# Editing an antibody Fv against an Enterobacteriaceae putative secreted protein

The target is a putative secreted protein from Enterobacteriaceae, possibly a single domain of it.

Target sequence: MAIAFRIIAGRDDQSVALLAWPIAWGETGVMSFMIDQQDRVYQANLGEESAAKAQEITRFTPDADAGWQVAEP

Starting Fv, numbered sequentially along each chain: VH: QITLKESGPTLVKPTQTLTLTCTFSGFSRSSHVILLSWIRQPPGKALEWLALIIFPDFYSNNPSLKSRLTVTKDTSKNQVVLTMTNMDPVDTATYYCARFSIRLGDNYWGQGTLVTVSS VL: DIQMTQSPSSLSTSVGDRVTITCRASQGIDNYLAWYQQKPGKAPKLLIYEASNLQSGVASRFSGSGSGTDFTFTISSLQPEDVATYFCQQYVSSPFTFGQGTKLEIK

Predicted structure:
């Protein structure tokens, strides 16, 4: 499934994470991902607005209340 | 020790489909995923990123090649497979598989395999 | 797409000289820039990551600086084994992109 990705700030100012989202939600994928420097994966269904929502995300905050949950490889 | 090795045909005719395999080993057991890149380099020219694979689940490819390029995987064999359709002589290049680190970039590269596209 | 422009395209200098190569991004990439060395017939080798951090096992004569859009790679004292092509790469967002390369030769 084809996705786009961008580096974002990690949990603190000295760490980074990878944000990945489907290029066309529902067509090229459904789930968005946050991946930390330890390669731990979190996923969320951001819906039809995934690309727009991804552009607003600047920090790794995979909060369950915001729909993010651990993805098991 | 991290190793990556590209394998597949070295000669392909125009319009045929190229299939290349990256076999990898030596990665930490503490990792939940492995990030891998496919990158190519035409002789004497710049490197071109083709795809990032979030093994075993997902991949992203270069949008300039999107309709021609597919990535598949074999989790049991630690393999990712690049498939590129409708090959043309301009696709002649050395194809590399590399380990991608979010912090470090493409920090381990395979030796590469030259694929020549000609009649 | 983020375009990476390297300068110069080629450079010929003497052993012991200081070498400077620059890389400019078409938009901000923070410090998510890597420098690679590629010798003829070989795969690229990572030298510098996050613009300025030396990869493990890389000689201390190599260094990098910069952030945002303007980046510099330096060899403090050129050695014969440094004859190679050098590439920058942004890895901030897809698609990842490389500079066109700088071919370094010894006079």
């Amino acid at each position: 499934m084809a996705i786009a990705f961008r580096i974002i700030a990690g949990r603190d100012d000295q760490s980074v994470a990878l944000l990945a989202w489907p290029i066309a939600w529902g067509e090229t994928g459904v789930m968005s991902f946050m991946i930390d420097q330890q390669d731990r994966v979190y996923q969320a269904n951001l819906g039809e607005e995934s690309a727009a929502k991804a552009q607003e995300i600047t920090r790794f905050t995979p909060d369950a209340d915001a729909g993010w949950q651990v993805a098991e490889p | 020790q991290i190793t990556l090795k590209e394998s597949g045909p070295t000669l392909v005719k125009p319009t045929q489909t190229l299939t290349l395999t990256c076999t990898f080993s030596g990665f930490s057991r503490s990792s939940h995923v492995i990030l891998l890149s496919w990158i190519r380099q035409p002789p004497g020219k710049a490197l071109e990123w083709l795809a990032l694979i979030i093994f075993p689940d997902f991949y992203s490819n270069n949008p300039s090649l999107k309709s021609r390029l597919t990535v598949t995987k074999d989790t049991s064999k630690n393999q990712v497979v690049l498939t590129m359709t409708n090959m043309d002589p301009v696709d002649t290049a050395t194809y590399y598989c590399a380990r991608f680190s979010i912090r470090l970039g493409d920090n381990y590269w395979g030796q590469g395999t030259l694929v020549t596209v000609s009649s | 797409d983020i375009q990476m422009t390297q300068s110069p395209s080629s450079l010929s200098t003497s052993v012991g000289d200081r070498v400077t190569i620059t890389c400019r991004a078409s938009q901000g990439i923070d410090n998510y820039l890597a420098w690679y060395q590629q010798k003829p017939g070989k795969a690229p080798k990572l030298l510098i990551y996050e613009a300025s951090n030396l990869q493990s096992g890389v000689a201390s004569r190599f260094s990098g600086s910069g952030s945002g859009t303007d980046f510099t790679f330096t060899i403090s004292s050129l050695q014969p084994e440094d004859v190679a092509t050098y590439f920058c790469q942004q890895y901030v967002s897809s698609p990842f992109t490389f500079g066109q390369g700088t071919k370094l030769e010894i006079k």

All structures and binding effects here are model predictions, and experiments might show something different.

## CDR-H2 and the target's N-terminal strand

Round 1 makes VH Y59F and VH N61I. VH Y59 rests against target M1 and shares a backbone hydrogen bond with target I3, while VH N61 has no lasting contact. Status of the pair: predicted affinity retained from the running best, which remains the starting design.

VH F59 pairs its backbone with target M1 and I3 and touches target M1 and A2. VH I61 finds no steady partner. The tyrosine hydroxyl seems dispensable, as would suit a position that works mainly through its backbone.

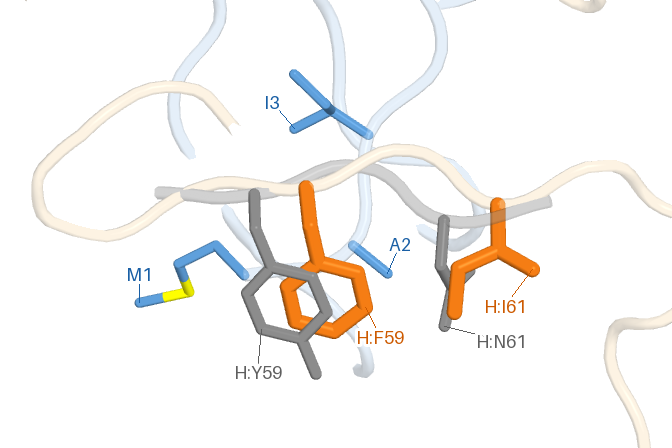
VH Y59F and VH N61I beside target M1, A2 and I3, with old side chains in gray, new ones in orange and target residues in blue. Dashes in these pictures mark polar contacts in a single prediction; the description keeps to bonds found in a majority of the models.

Round 2 makes VH F58M, replacing a ring that lies against target F33. What the edit does in the model, basically, is leave binding as it was, and it is not kept. The methionine touches target I3 as well as F33, so this hydrophobic patch apparently does not require an aromatic partner.

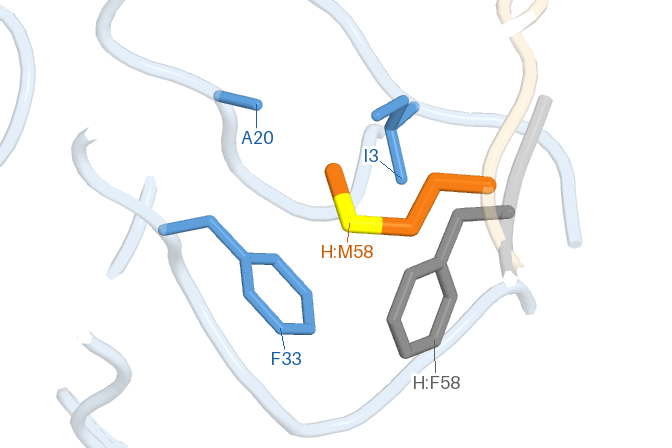
VH F58M with target I3, A20 and F33.

## The loops around target F5, I7 and I35

Round 3 combines VH S30D and VH I102Y. VH S30 only grazes target Q38, whereas VH I102, in CDR-H3, sits among target I7, V16, A17, L18 and I35. Carrying both edits, the modelled complex appears far less stable than the running best. No reliable binding arrangement emerges. Tyrosine may be too bulky for the isoleucine's hydrophobic site, but this round cannot separate the two edits.

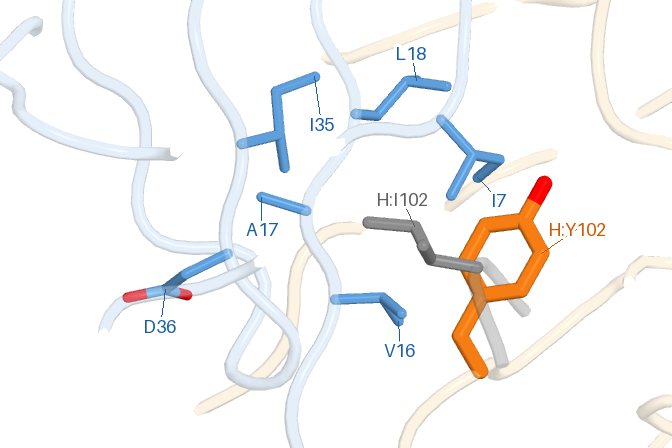
VH I102Y, laid onto the earlier design's pose, with target I7, V16, A17, L18, I35 and D36.

Round 4 makes VH S60H and VL Y91A. VH S60 hydrogen-bonds to the backbone of target I3 and touches target I3 and F5. VL Y91, in CDR-L3, just brushes target I7. Carrying these edits, the Fv is predicted to be a weaker binder than the running best. The model cannot place it with confidence, so crowding by histidine and lost support from the tyrosine ring are both only possibilities.

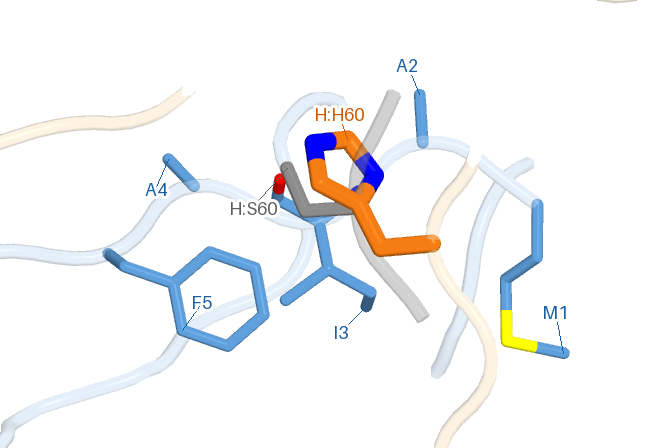
VH S60H with target M1, A2, I3, A4 and F5.

Round 5 makes VH I54L and VH F58L in CDR-H2, where the old residues touch target I35 and F33 respectively. Status of the pair: predicted affinity improved over the running best. Both edits are carried forward.

VH L54 still meets target I35, and VH L58 reaches target I3 and F33, although VH W49 and VL F96 lose contact with target F5. The leucines plausibly fit this nonpolar face better, but neither can take the credit from this round alone.

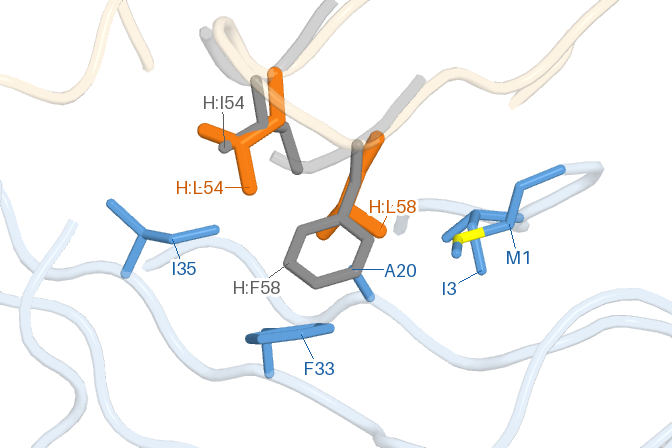
VH F58L and VH I54L with target M1, I3, A20, F33 and I35.

Round 6 tries VH Y59F alone on the new running best, where the tyrosine's backbone bonds to that of target I3. The edit basically leaves computed binding as it was and is set aside. The phenylalanine leans on target M1, though the backbone bond no longer shows. Again the hydroxyl seems to add little.

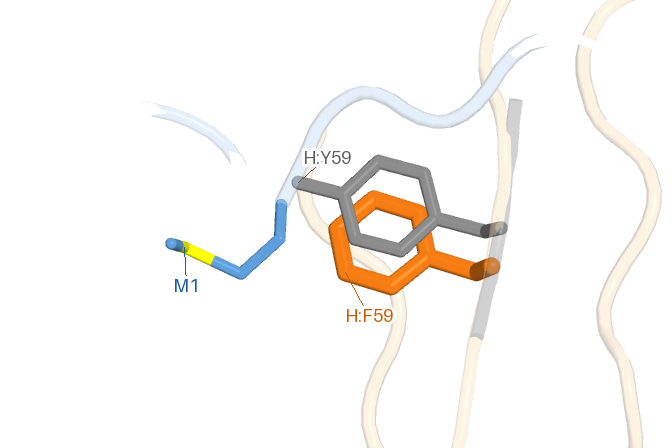
VH Y59F with target M1.

Round 7 makes VH L52Y at a CDR-H2 leucine that contacts target F5. Carrying this edit, the predicted complex appears less stable than the running best. The tyrosine still touches target F5, and VH L35 and VL F96 now do too. The contacts do not explain the loss, though a larger, more polar ring may fit awkwardly here.

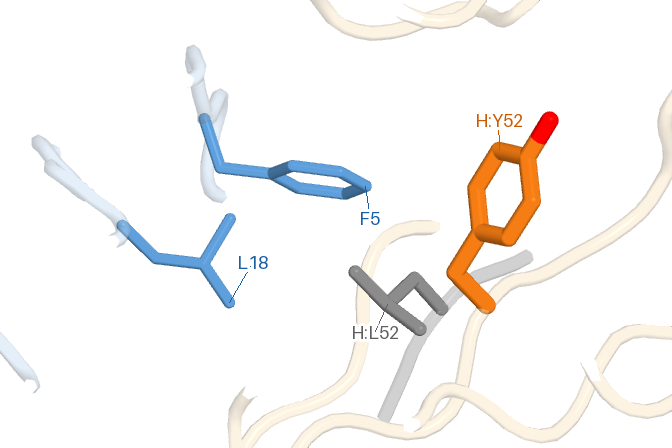
VH L52Y with target F5 and L18.

## CDR-L3 and the first two VH loops

Round 8 pairs VH H32E with VL S94M. VH H32, in CDR-H1, lies against target P73. VL S94, in CDR-L3, touches target F5 and hydrogen-bonds to its backbone through both main chain and side chain. With these edits, the Fv is expected to be a much weaker binder than the running best.

Its placement on the target is uncertain. Methionine cannot supply the serine's hydroxyl bond, and glutamate puts a charge where a ring met proline, so either could be responsible.

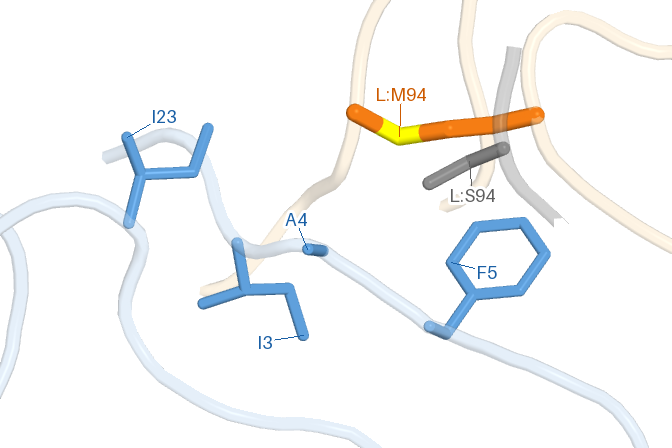
VL S94M with target I3, A4, F5 and I23.

Round 9 makes VL V92D in CDR-L3, where valine shares a backbone hydrogen bond with target I7. Status of the edit: computed affinity improved over the running best, and it is carried forward.

The aspartate keeps the same bond, and the contacts that change lie elsewhere. VH R29 gains a salt bridge to target D39, and VH F55 settles against target F33 and V41, while VH V33 leaves target V41. A polar side chain may suit this position and let the Fv seat differently, but the link is indirect.

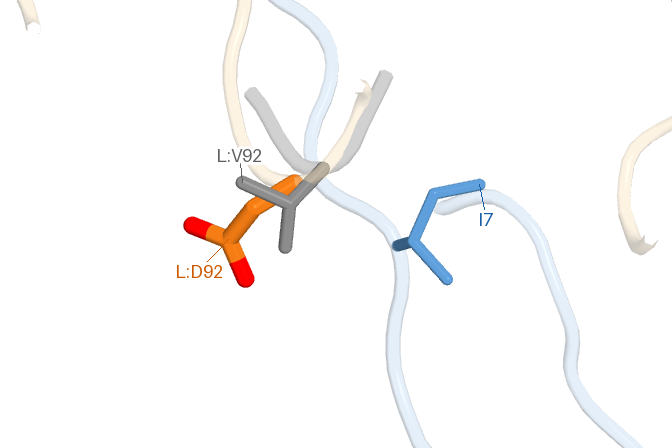
VL V92D with target I7.

Round 10 makes VH F55R and VL D92Q. VH F55, in CDR-H2, touches target F33 and V41, and VL D92 holds the backbone bond to target I7. What the pair does, basically, is leave predicted binding unchanged, so the running best stands.

VH R55 hydrogen-bonds to the backbone of target E72, VL Q92 keeps the bond to target I7, and nearby packing reshuffles. The new polar contact may offset the lost ring contacts. A negative charge at VL 92 may also be unnecessary, unless the edits mask each other.

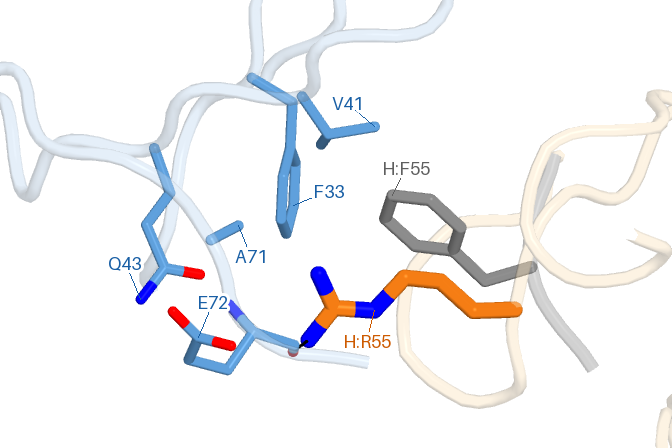
VH F55R with target F33, V41, Q43, A71 and E72.

Round 11 makes VH H32A, removing the ring that meets target P73. Carrying this edit, the modelled complex appears less stable than the running best. Alanine only skims target D39 and is probably too short to replace the contact with the proline.

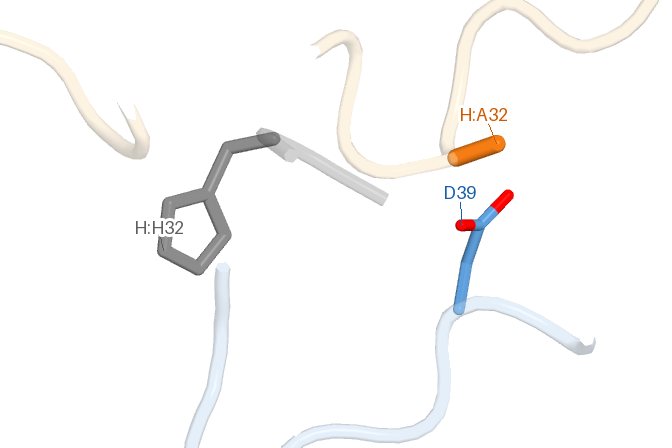
VH H32A with target D39, the old binder laid onto the new pose.

Round 12 makes VH V33L at the neighboring valine, which rests on target D39. With leucine there, the Fv is predicted to bind far more weakly than the running best. VH L33 contacts target I35 instead. The salt bridge from VH R29 to target D39 disappears, as does the contact of VH F55 with target V41. The longer side chain likely disturbs how CDR-H1 sits.

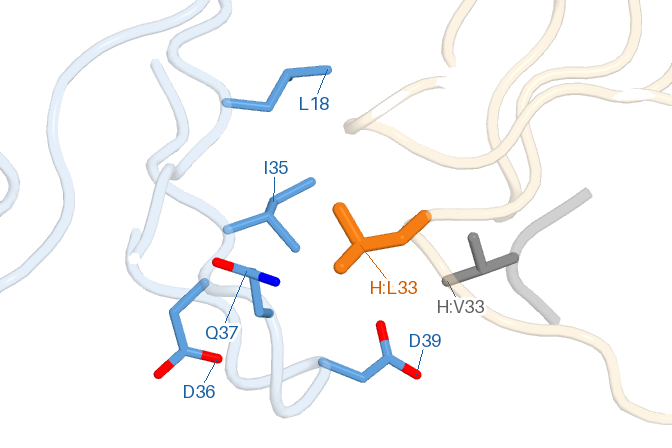
VH V33L with target L18, I35, D36, Q37 and D39, the old binder laid onto the new pose.

## CDR-H2 and CDR-H3 at target I35

Round 13 makes VH L54E and VH R103Q. VH L54 now spans target F5 and I35, and VH R103 lies along target V16 and Q37. Status of the pair: predicted affinity greatly diminished versus the running best.

VH E54 holds no stable contact, and VH Q103 keeps only target Q37. The VH R29 salt bridge also goes, along with the contacts of VH F55 with target F33 and VH I102 with target I35. A carboxylate facing hydrophobic residues is a likely cause, though losing the arginine may contribute.

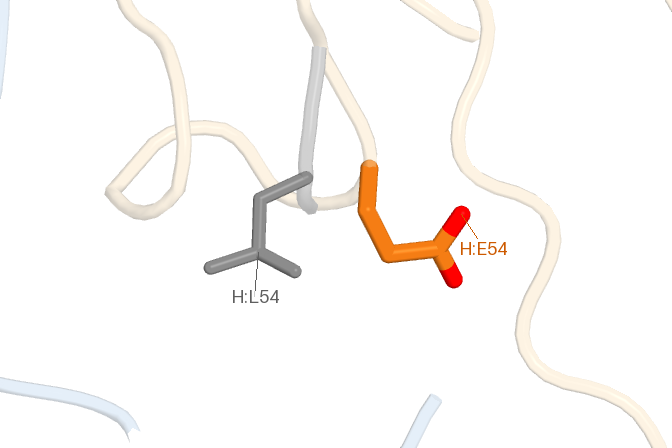
VH L54E, the old binder laid onto the new pose, with no target residue near enough to draw.

Round 14 tries VH I102Y alone, replacing an isoleucine that touches target V16, A17, L18 and I35. What the edit does, basically, is cut modelled binding sharply.

Tyrosine keeps target V16 and L18 but trades A17 and I35 for D36 and Q37, hydrogen-bonding to the D36 backbone. At target D39, a hydrogen bond from VH S31 replaces the VH R29 salt bridge. The new polar contacts apparently cannot repay the loss of a snug aliphatic fit, and this edit could by itself account for round 3.

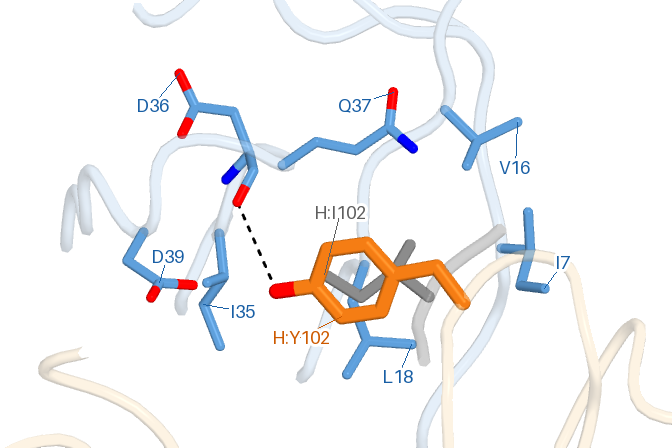
VH I102Y with target I7, V16, L18, I35, D36, Q37 and D39.

Round 15 makes VH L54I, restoring the starting residue where leucine contacts target F5 and I35. Carrying this edit, the computed complex appears far less stable than the running best.

Isoleucine reaches only target I35. VH W49 and VL S93 pick up target F5 and R6 respectively, but the VH R29 salt bridge and the VH F55 contacts vanish. Because the two residues are isomers, the position of the branch probably matters. This suggests that VH L54 contributes to the gain in round 5.

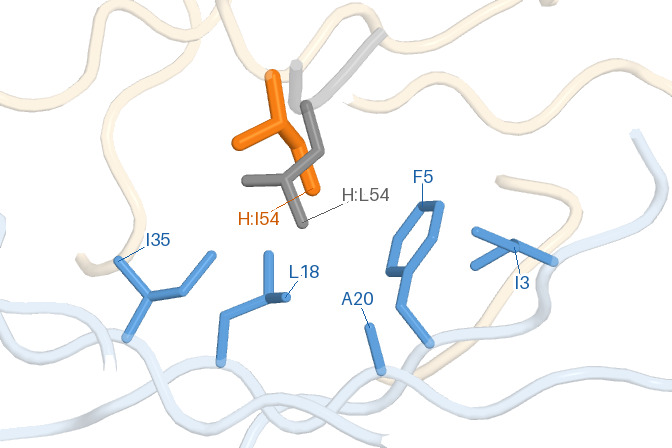
VH L54I with target I3, F5, L18, A20 and I35.

## The serines along target I3 and F5

Round 16 makes VH S60R and VL Y91F. VH S60 bonds to the backbone of target I3 and touches target I3 and F5, while VL Y91 scarcely reaches target I7. Carrying both edits, the Fv is expected to be a far weaker binder than the running best.

VH R60 keeps the packing without the hydrogen bond, and VL F91 remains marginal. The Fv shifts on the target, losing the VH R29 salt bridge and the VH F55 contacts. The bulky arginine is the likelier cause, although it is not tested alone.

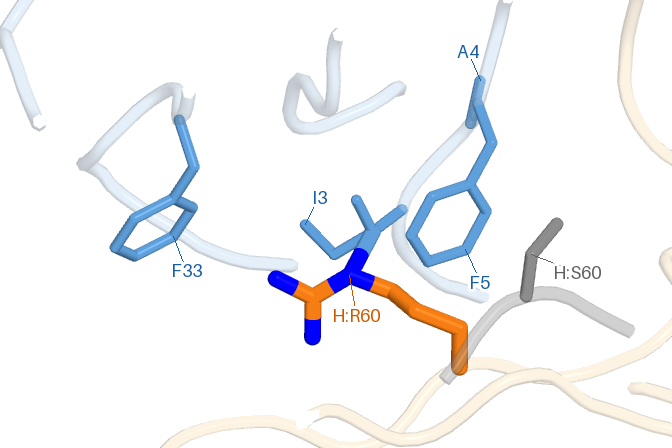
VH S60R with target I3, A4, F5 and F33.

Round 17 makes VH F55L and VL S94I. VH F55 lies against target F33 and V41, and VL S94 touches target F5 and hydrogen-bonds to its backbone. Status of the pair: predicted affinity steeply diminished versus the running best. The model yields no trustworthy arrangement. As in round 8, the serine hydroxyl gives way to a larger nonpolar group, which makes it a suspect, but the VH edit may share the blame.

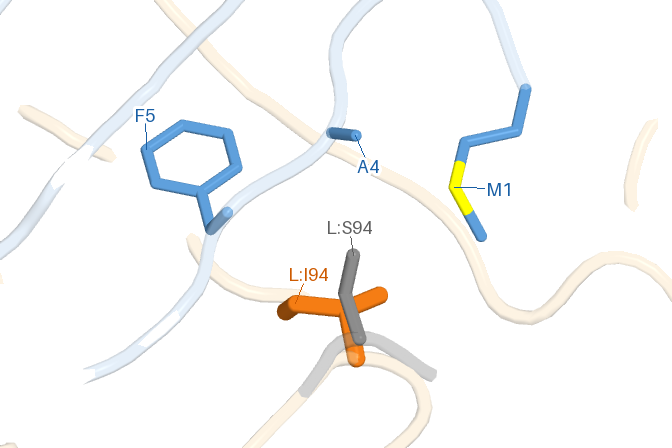
VL S94I with target M1, A4 and F5.

## The whole interface

The best design overall comes from round 9 and carries VH I54L, VH F58L and VL V92D. It is predicted to bind far better than the starting Fv, with moderate confidence in the modelled interface.

Final sequence: VH: QITLKESGPTLVKPTQTLTLTCTFSGFSRSSHVILLSWIRQPPGKALEWLALILFPDLYSNNPSLKSRLTVTKDTSKNQVVLTMTNMDPVDTATYYCARFSIRLGDNYWGQGTLVTVSS VL: DIQMTQSPSSLSTSVGDRVTITCRASQGIDNYLAWYQQKPGKAPKLLIYEASNLQSGVASRFSGSGSGTDFTFTISSLQPEDVATYFCQQYDSSPFTFGQGTKLEIK

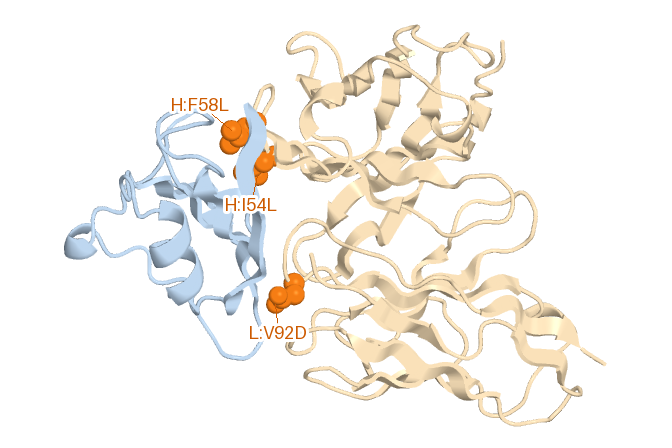
The whole final complex, with the target in pale blue, the binder in pale orange and side chains that differ from the start as orange spheres.

The predictions favor a binder that pairs with the backbone of the target's N-terminal strand: VH D57 and Y59 along target M1 and I3, and VL S94 and D92 along target F5 and I7. VH 59 accepts tyrosine or phenylalanine. VL 92 does better with aspartate than valine, and glutamine may also serve. Small, hydrogen-bonding serines look best at VH 60 and VL 94, though that evidence comes only from paired edits.

On the target's hydrophobic face, the predictions favor aliphatic side chains of a particular shape: VH L52 on target F5, VH L54 across target F5 and I35, and VH I102 among target V16, A17, L18 and I35. VH 58 is more tolerant of different nonpolar residues. In CDR-H1, the favored arrangement keeps VH H32 on target P73, with compact VH V33 and the VH R29 salt bridge at target D39.

The predictions argue against tyrosine at VH 52 or 102, isoleucine and probably a negative charge at VH 54, leucine at VH 33, and alanine at VH 32. Added contacts alone are a poor guide, since side-chain fit appears to count for more on this target.